The target is a VOC family protein from Actinomycetota: MIGTWHGLIINCPKPQQLAPFYAELLDYVTVQDEPDWVVIGKSPDQPGIAFQLDENFVPPTWPELSVPTHLHIDIRIADLDAALAEVERLGGKLRQKSVADFWVCSDPEGLPFCLVKF

The starting binder is a nanobody: QVQLVESGGGLVQAGGSLRLSCAASGRSFSTLSMGWFRQAPGKERESVAAISGSGISTHYADSVKGRFTISRDNSKNTVYLQMNSLKPEDTAVYYCAAGGHWLSFGETYFDYWGQGTQVTVSS

This is the structural model for those sequences.
Amino acid sequence: MIGTWHGLIINCPKPQQLAPFYAELLDYVTVQDEPDWVVIGKSPDQPGIAFQLDENFVPPTWPELSVPTHLHIDIRIADLDAALAEVERLGGKLRQKSVADFWVCSDPEGLPFCLVKF
Amino acid sequence: QVQLVESGGGLVQAGGSLRLSCAASGRSFSTLSMGWFRQAPGKERESVAAISGSGISTHYADSVKGRFTISRDNSKNTVYLQMNSLKPEDTAVYYCAAGGHWLSFGETYFDYWGQGTQVTVSS
Repeated sequence: MIGTWHGLIINCPKPQQLAPFYAELLDYVTVQDEPDWVVIGKSPDQPGIAFQLDENFVPPTWPELSVPTHLHIDIRIADLDAALAEVERLGGKLRQKSVADFWVCSDPEGLPFCLVKF
Repeated sequence: QVQLVESGGGLVQAGGSLRLSCAASGRSFSTLSMGWFRQAPGKERESVAAISGSGISTHYADSVKGRFTISRDNSKNTVYLQMNSLKPEDTAVYYCAAGGHWLSFGETYFDYWGQGTQVTVSS
């Protein structure tokens, strides 16, 4: 063991615009808010996700893989329809429904993430 | 590697003010988040204030909001804590600490620590 999990960094073109989407979905607070670097987390003591400016950002493609996504997050939810409604209200989109209660969405920059019911 | 030296502590009457300074040595000071912590006798060390490397983002403990101000001068590699309207409850050893690019209020996110400076507020 060399250390402990610190968090996830999402490269994006507009950190100050993208971070609030995830903060609202996850009920996270903003820990750091700068034009090229925004951090959100469950509390100021425990940052979880950072948003780093990438001036060369290219939106991923899907279902074609000409610009693939290498990582995504899963959001555990209780009600898929209610969760999707909130995703769409905040500017995300449904991409695919799965029979295994996994729905693929994209955030406002086109990055995929999943709604997962347990 | 970062070395931190606090100064400006002392004895002050309640209602008074003090300004703590923390001189940092090392490269890339402007990329380091900085924090002030304090430990009163018989108590656990607690977070007081934190500031991002750029100085734009700050956090404060509820007990010091409106009274204390963290700031930094990256040209002098120095972080400050301006303490106004001091109360006896503010009596503690105050520590300067340095972290990484991620701003946090949590002690575990700070890797480098000064030796501390005593602040005593008399009633």

All structures and binding effects here are computed rather than measured, and could be mistaken.

## Mutant 1: S54F/S104I/F105W/G106R

In the binder's CDR2 loop, S54 hydrogen-bonds to target E34. In CDR3, S104 rests against target P47, while the backbones of F105 and G106 hydrogen-bond to target P44 and D45, respectively. With S54F/S104I/F105W/G106R introduced, predicted affinity falls sharply.

No reliable binding pose emerges. Every replacement is larger than the original, so crowding is plausible, but no single mutation can be blamed. The starting design remains the incumbent, the best so far.

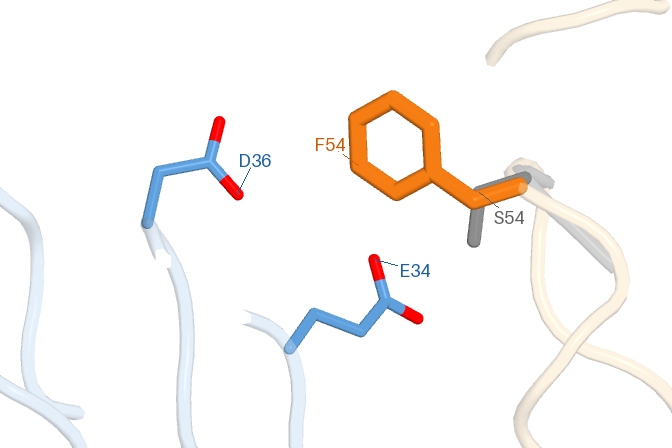
S54F overlaid on the incumbent's pose, with the old side chain gray, the new one orange, and target E34 and D36 blue. The close-ups each come from a single predicted structure, whose polar contacts are dashed; the discussion ignores those that don't recur across predictions.

## Mutant 2: S104Y/F105Y/G106L/Y109S

These mutations alter the CDR3 stretch that meets target P44, D45 and P47, along with Y109, which lies against target H6 and P47. The calculations indicate that S104Y/F105Y/G106L/Y109S strongly disfavors complex formation.

The binder's placement becomes uncertain. Added bulk in the loop and loss of the ring at 109 could both contribute.

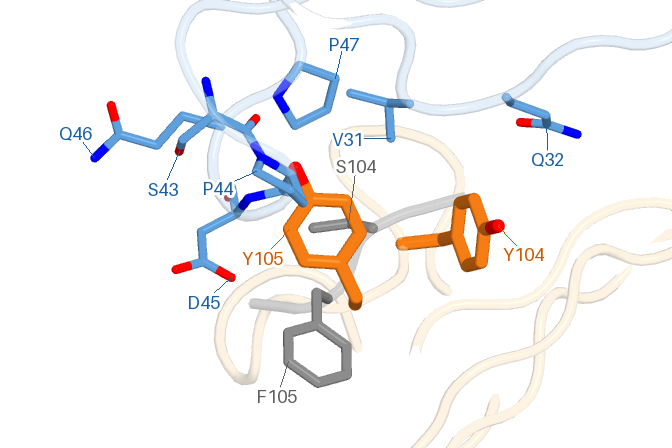
S104Y and F105Y overlaid on the incumbent's pose, near target V31, Q32 and S43 through P47.

## Mutant 3: S52I

Binder S52, in CDR2, hydrogen-bonds to target E34. Against the incumbent, the predicted outcome for S52I is a large loss.

There is no dependable structure to inspect. Isoleucine has no hydroxyl, however, and would put a branched hydrocarbon beside a carboxylate, which probably suits neither the space nor the charge.

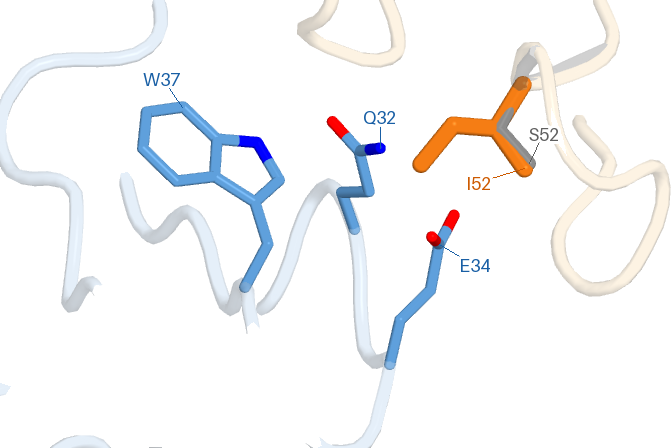
S52I overlaid on the incumbent's pose, with target Q32, E34 and W37.

## Mutant 4: S57A

Binder S57 sits against target Q32 and hydrogen-bonds to the backbone of target D33. Within CDR2, S57A is predicted to disfavor binding heavily.

The model cannot place this mutant with confidence. Alanine is serine without the hydroxyl, so crowding is unlikely and the missing hydrogen bond is the natural suspect.

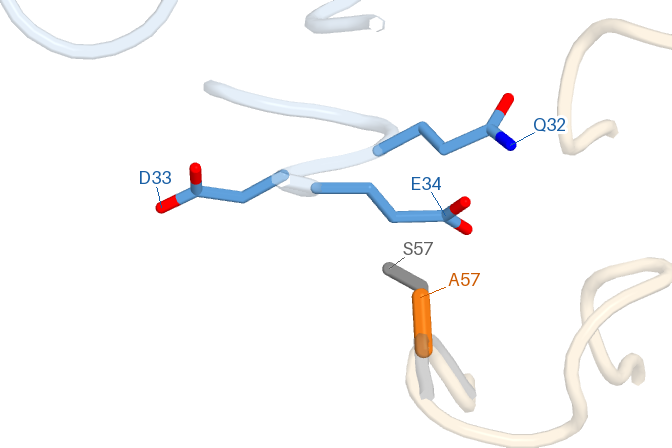
S57A overlaid on the incumbent's pose, with target Q32, D33 and E34.

## Mutant 5: S52Y/I56L/H59Y/Y109L

Binder S52 and I56 both meet target E34, and Y109 touches target H6 and P47. Binder H59 lies against target V31 and P44, hydrogen-bonding to the V31 backbone. When S52Y/I56L/H59Y/Y109L is modeled, the complex is greatly destabilized.

No trustworthy pose results. With both contacting loops changed together, the damage cannot be traced to either.

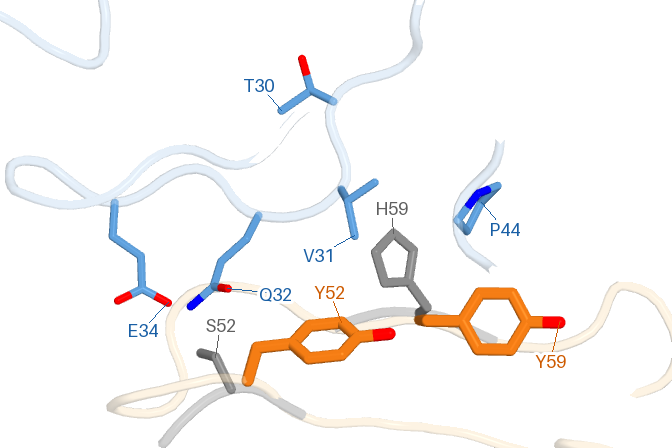
H59Y and S52Y overlaid on the incumbent's pose, with target V31, Q32, E34 and P44.

## Mutant 6: S54N

Binder S54, a hydrogen-bond partner of target E34, now changes alone. With S54N introduced, computed affinity drops steeply.

The binding geometry is unresolved. Asparagine can also donate a hydrogen bond, but from farther out, which suggests that side-chain length matters here as well as polarity.

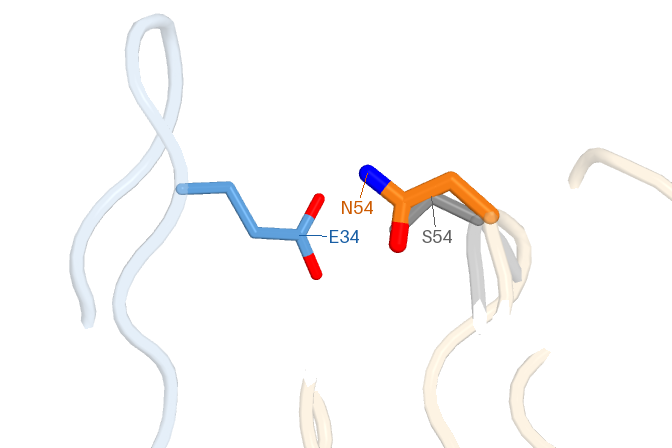
S54N overlaid on the incumbent's pose, beside target E34.

## Mutant 7: S104R

Binder S104 nestles against target P47. The calculations indicate that S104R works strongly against complex formation.

Any new contacts are too uncertain to interpret. A long, charged side chain may simply not fit. The isoleucine and tyrosine tried here earlier are consistent with a size limit, although both came with other mutations.

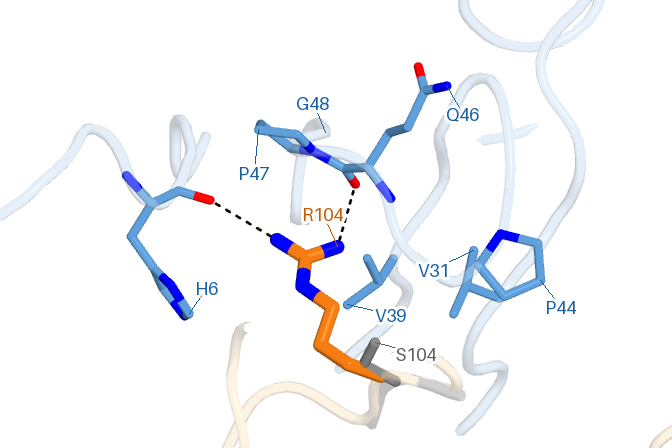
S104R with target H6, V31, V39, P44 and Q46 through G48.

## Mutant 8: W102P

Binder W102, in CDR3, covers a largely nonpolar patch formed by target H6, G7, I9, W37, V39 and P47 through A50. Relative to the incumbent, W102P brings a major predicted loss.

No convincing complex is found. Proline removes the aromatic surface and restricts the backbone, and either effect could undo this broad contact.

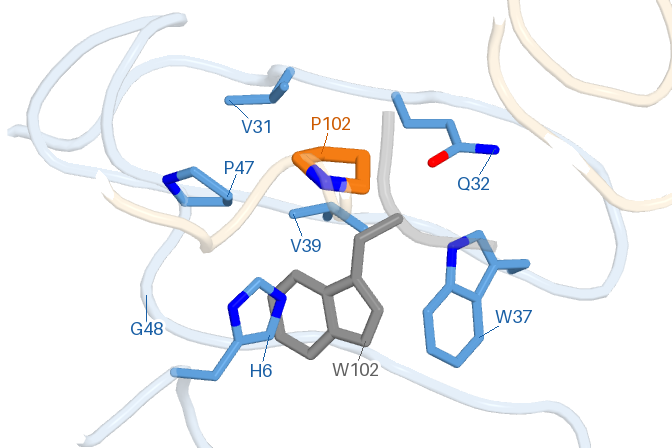
W102P overlaid on the incumbent's pose, with target H6, W37, V39, P47 and G48.

## Mutant 9: F110Y

Binder F110 belongs to CDR3 but has no persistent contact with the target. In this loop, F110Y is predicted to favor binding.

Y110 makes no lasting contact either, and the backbone hydrogen bond from binder G106 to target D45 disappears. The contacts do not explain the gain. F110Y is carried forward in the new incumbent.

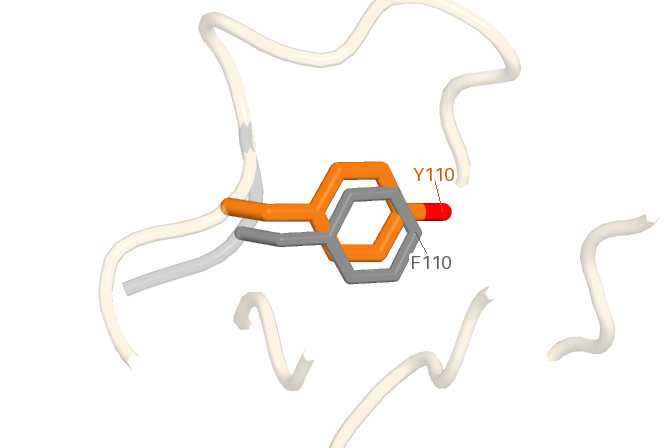
F110Y, with no target residue near enough to be drawn.

## Mutant 10: I56L/H59Y/F105L/G106P

In the incumbent, I56 touches target E34, and H59 engages target V31 and P44. Binder F105 lies against target P44 and shares a backbone hydrogen bond with it, while G106 only grazes target P44 and D45. When I56L/H59Y/F105L/G106P is modeled, the complex is severely destabilized.

Its arrangement is left in doubt. I56L and H59Y also appear in mutant 5, which makes them suspects, but neither is isolated, and proline could separately distort CDR3.

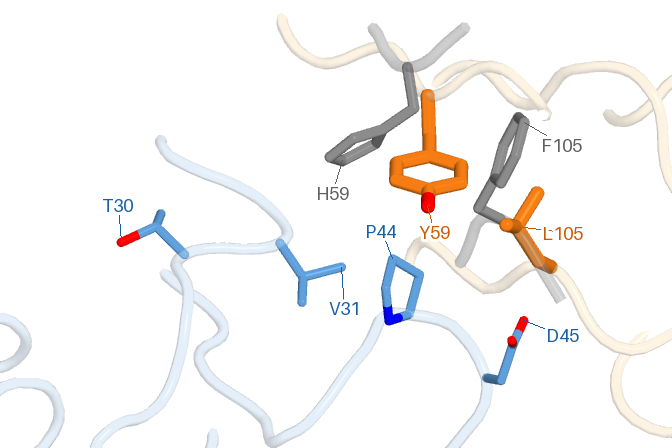
H59Y and F105L with target T30, V31, P44 and D45.

## Mutant 11: G106I

Binder G106 has no side chain and merely brushes target P44 and D45. With G106I introduced, predicted affinity falls.

I106 settles against target D45, Q46 and P47, and binder F105 also reaches D45. The backbone of binder H101 gains a hydrogen bond to target Q32, and S104 moves its hydrogen bond from the target's D45 backbone to that of P44. Meanwhile, binder W102 and S104 both lose touch with P47. In this background, the rearrangement seems to cost more than the new contacts return.

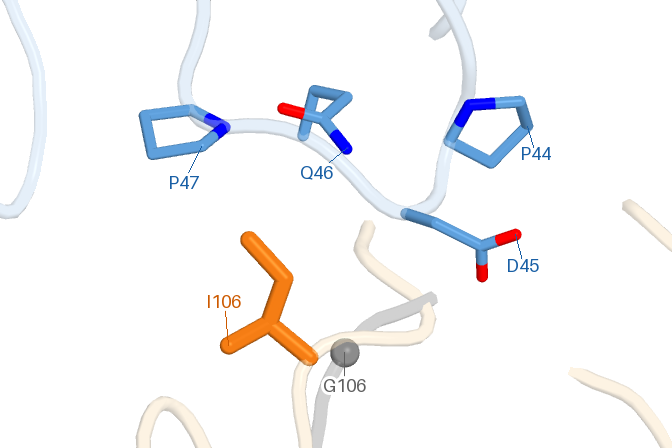
G106I with target P44 through P47, the incumbent overlaid on the mutant's pose.

## Mutant 12: S52L/H59W/H101F/Y109F

Binder S52 contacts target Q32 and E34, H59 meets target V31 and P44, and H101 leans on target W37. Binder Y109 touches target H6 and P47 and hydrogen-bonds to the P47 backbone. The calculations indicate that S52L/H59W/H101F/Y109F greatly disfavors complex formation.

No credible pose remains. The mutations make the binding face more hydrophobic and may sacrifice hydrogen bonds at 52, 59 and 109, though their separate effects are unknown.

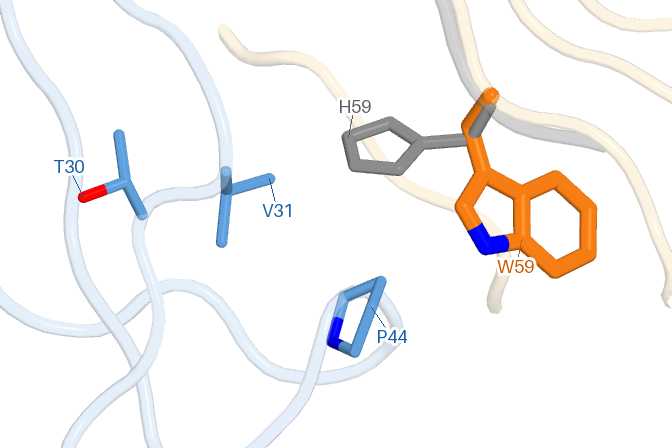
H59W overlaid on the incumbent's pose, with target T30, V31 and P44.

## Mutant 13: S33N

Binder S33, in CDR1, makes no consistent contact with the target. Compared with the incumbent, the computed outcome for S33N is a large loss.

N33 just reaches target Q32. The backbone of binder H101 gains a hydrogen bond to target W37 and F105 meets target D45, while S104 loses its hydrogen bond to the D45 backbone. These modest shifts do not readily explain so large a drop.

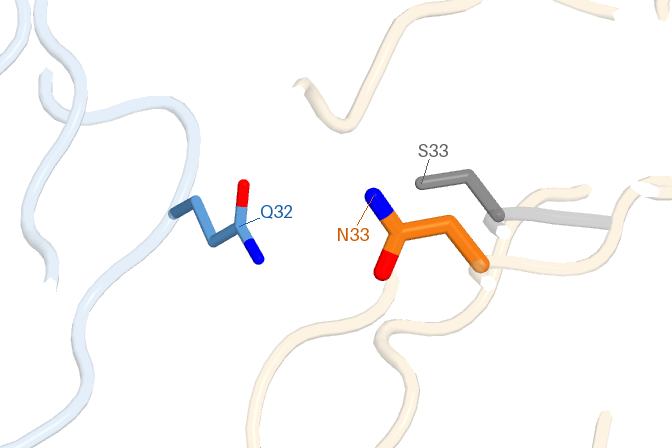
S33N beside target Q32.

## Mutant 14: W102F

Binder W102 spans the patch around target I9, W37 and V39 and extends to P47 through A50. At this central CDR3 position, W102F is expected to disfavor binding strongly.

The mutant has no well-defined pose. Phenylalanine is aromatic but smaller, and with the rest of this binder unchanged, nothing may compensate for the reduced coverage.

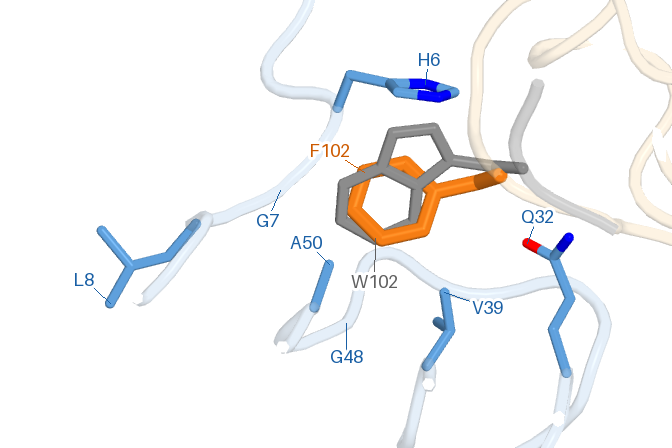
W102F with target H6, G7, L8, Q32, V39, G48 and A50.

## Mutant 15: S33N/I56R/W102F/G106I

In the incumbent, S33 has no regular target partner, I56 rests on target E34, W102 covers the nonpolar patch, and G106 skims target P44 and D45. When S33N/I56R/W102F/G106I is modeled, the complex is stabilized, and all four mutations join F110Y in the incumbent.

N33 now hydrogen-bonds to target Q32, and R56 forms a salt bridge with target E34. F102 keeps target H6, G7, I9, W37, V39 and A50 but gives up P47 through I49, while I106 lies along target D45, Q46 and P47.

Elsewhere, the H101 backbone bonds to target W37, L103 gains contact with target V31, and S104 bonds to the target's P44 backbone. Binder S52 and S57 no longer touch target Q32, and S52 loses its bond to E34.

S33N, W102F and G106I each weaken predicted binding when made alone in the same background. One reading is that the smaller F102 makes room for I106 near P47, while I106 covers surface that F102 vacates. The salt bridge may also steady the complex, since a positive charge suits glutamate better than a hydrocarbon does. I56R is not tested alone, so the credit belongs to the combination.

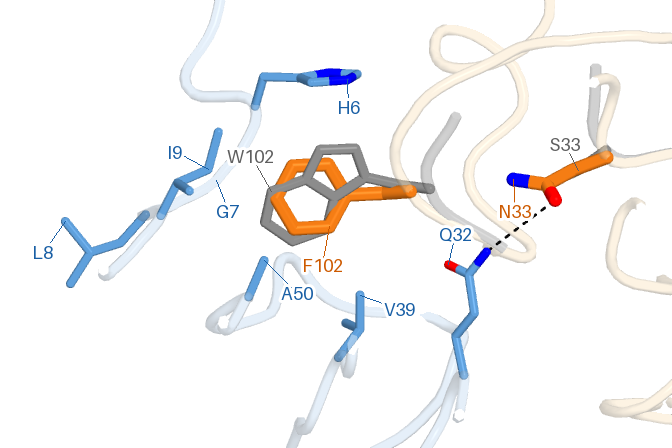
W102F and S33N with target H6 through I9, Q32, V39 and A50.

## Mutant 16: H101G

Binder H101 lies against target W37 and hydrogen-bonds to it through its own backbone. With H101G introduced, predicted affinity rises, and the mutation is kept.

G101 gives up the packing, but its backbone now hydrogen-bonds to both target Q32 and W37. Glycine's small size and flexibility probably let the main chain reach a better position, suggesting that the backbone matters more here than the side chain.

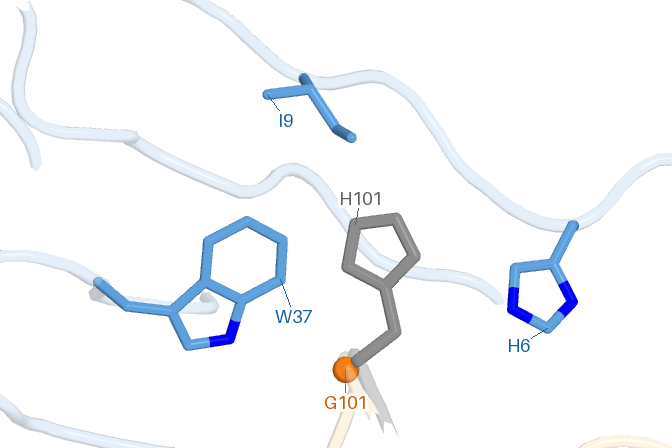
H101G with target H6, I9 and W37.

## The final design and what the target favors

The best design is mutant 16, which carries S33N/I56R/H101G/W102F/G106I/F110Y. It is predicted to bind far better than the starting nanobody, and its interface is modeled with confidence.

Its sequence is: QVQLVESGGGLVQAGGSLRLSCAASGRSFSTLNMGWFRQAPGKERESVAAISGSGRSTHYADSVKGRFTISRDNSKNTVYLQMNSLKPEDTAVYYCAAGGGFLSFIETYYDYWGQGTQVTVSS

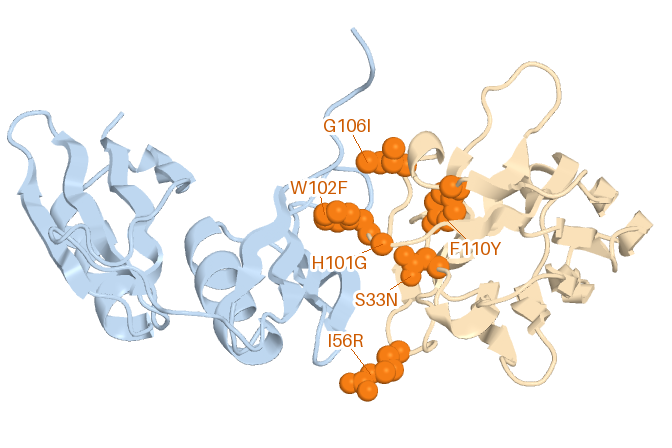
The final complex, with the target pale blue, the binder pale orange, and side chains that differ from the start shown as orange spheres.

In CDR3, the predictions favor an aromatic residue at 102 over the patch around target I9, W37 and V39. Tryptophan serves in the original loop, whereas phenylalanine is favored only in combination with N33, R56 and I106, the last lying along target D45 through P47. Around this core, the preferred design has glycine at 101, leucine at 103 and phenylalanine at 105, whose backbones together bond to target Q32, W37 and P44. It keeps a small serine at 104 and a tyrosine at 109 against target H6. Tyrosine is also favored at 110, for reasons the contacts do not reveal.

Along target V31 through E34, the predictions favor precisely placed polar groups: binder N33 for Q32, a short hydroxyl at 54 and a positive charge at 56 for E34, and S57 and H59 for the target's backbone.

They disfavor removing the hydroxyl at 57, putting proline at 102, and introducing the larger side chains tried at 52, 54 and 104. They also caution against making S33N, W102F or G106I alone, since each is favored only as part of the set with I56R.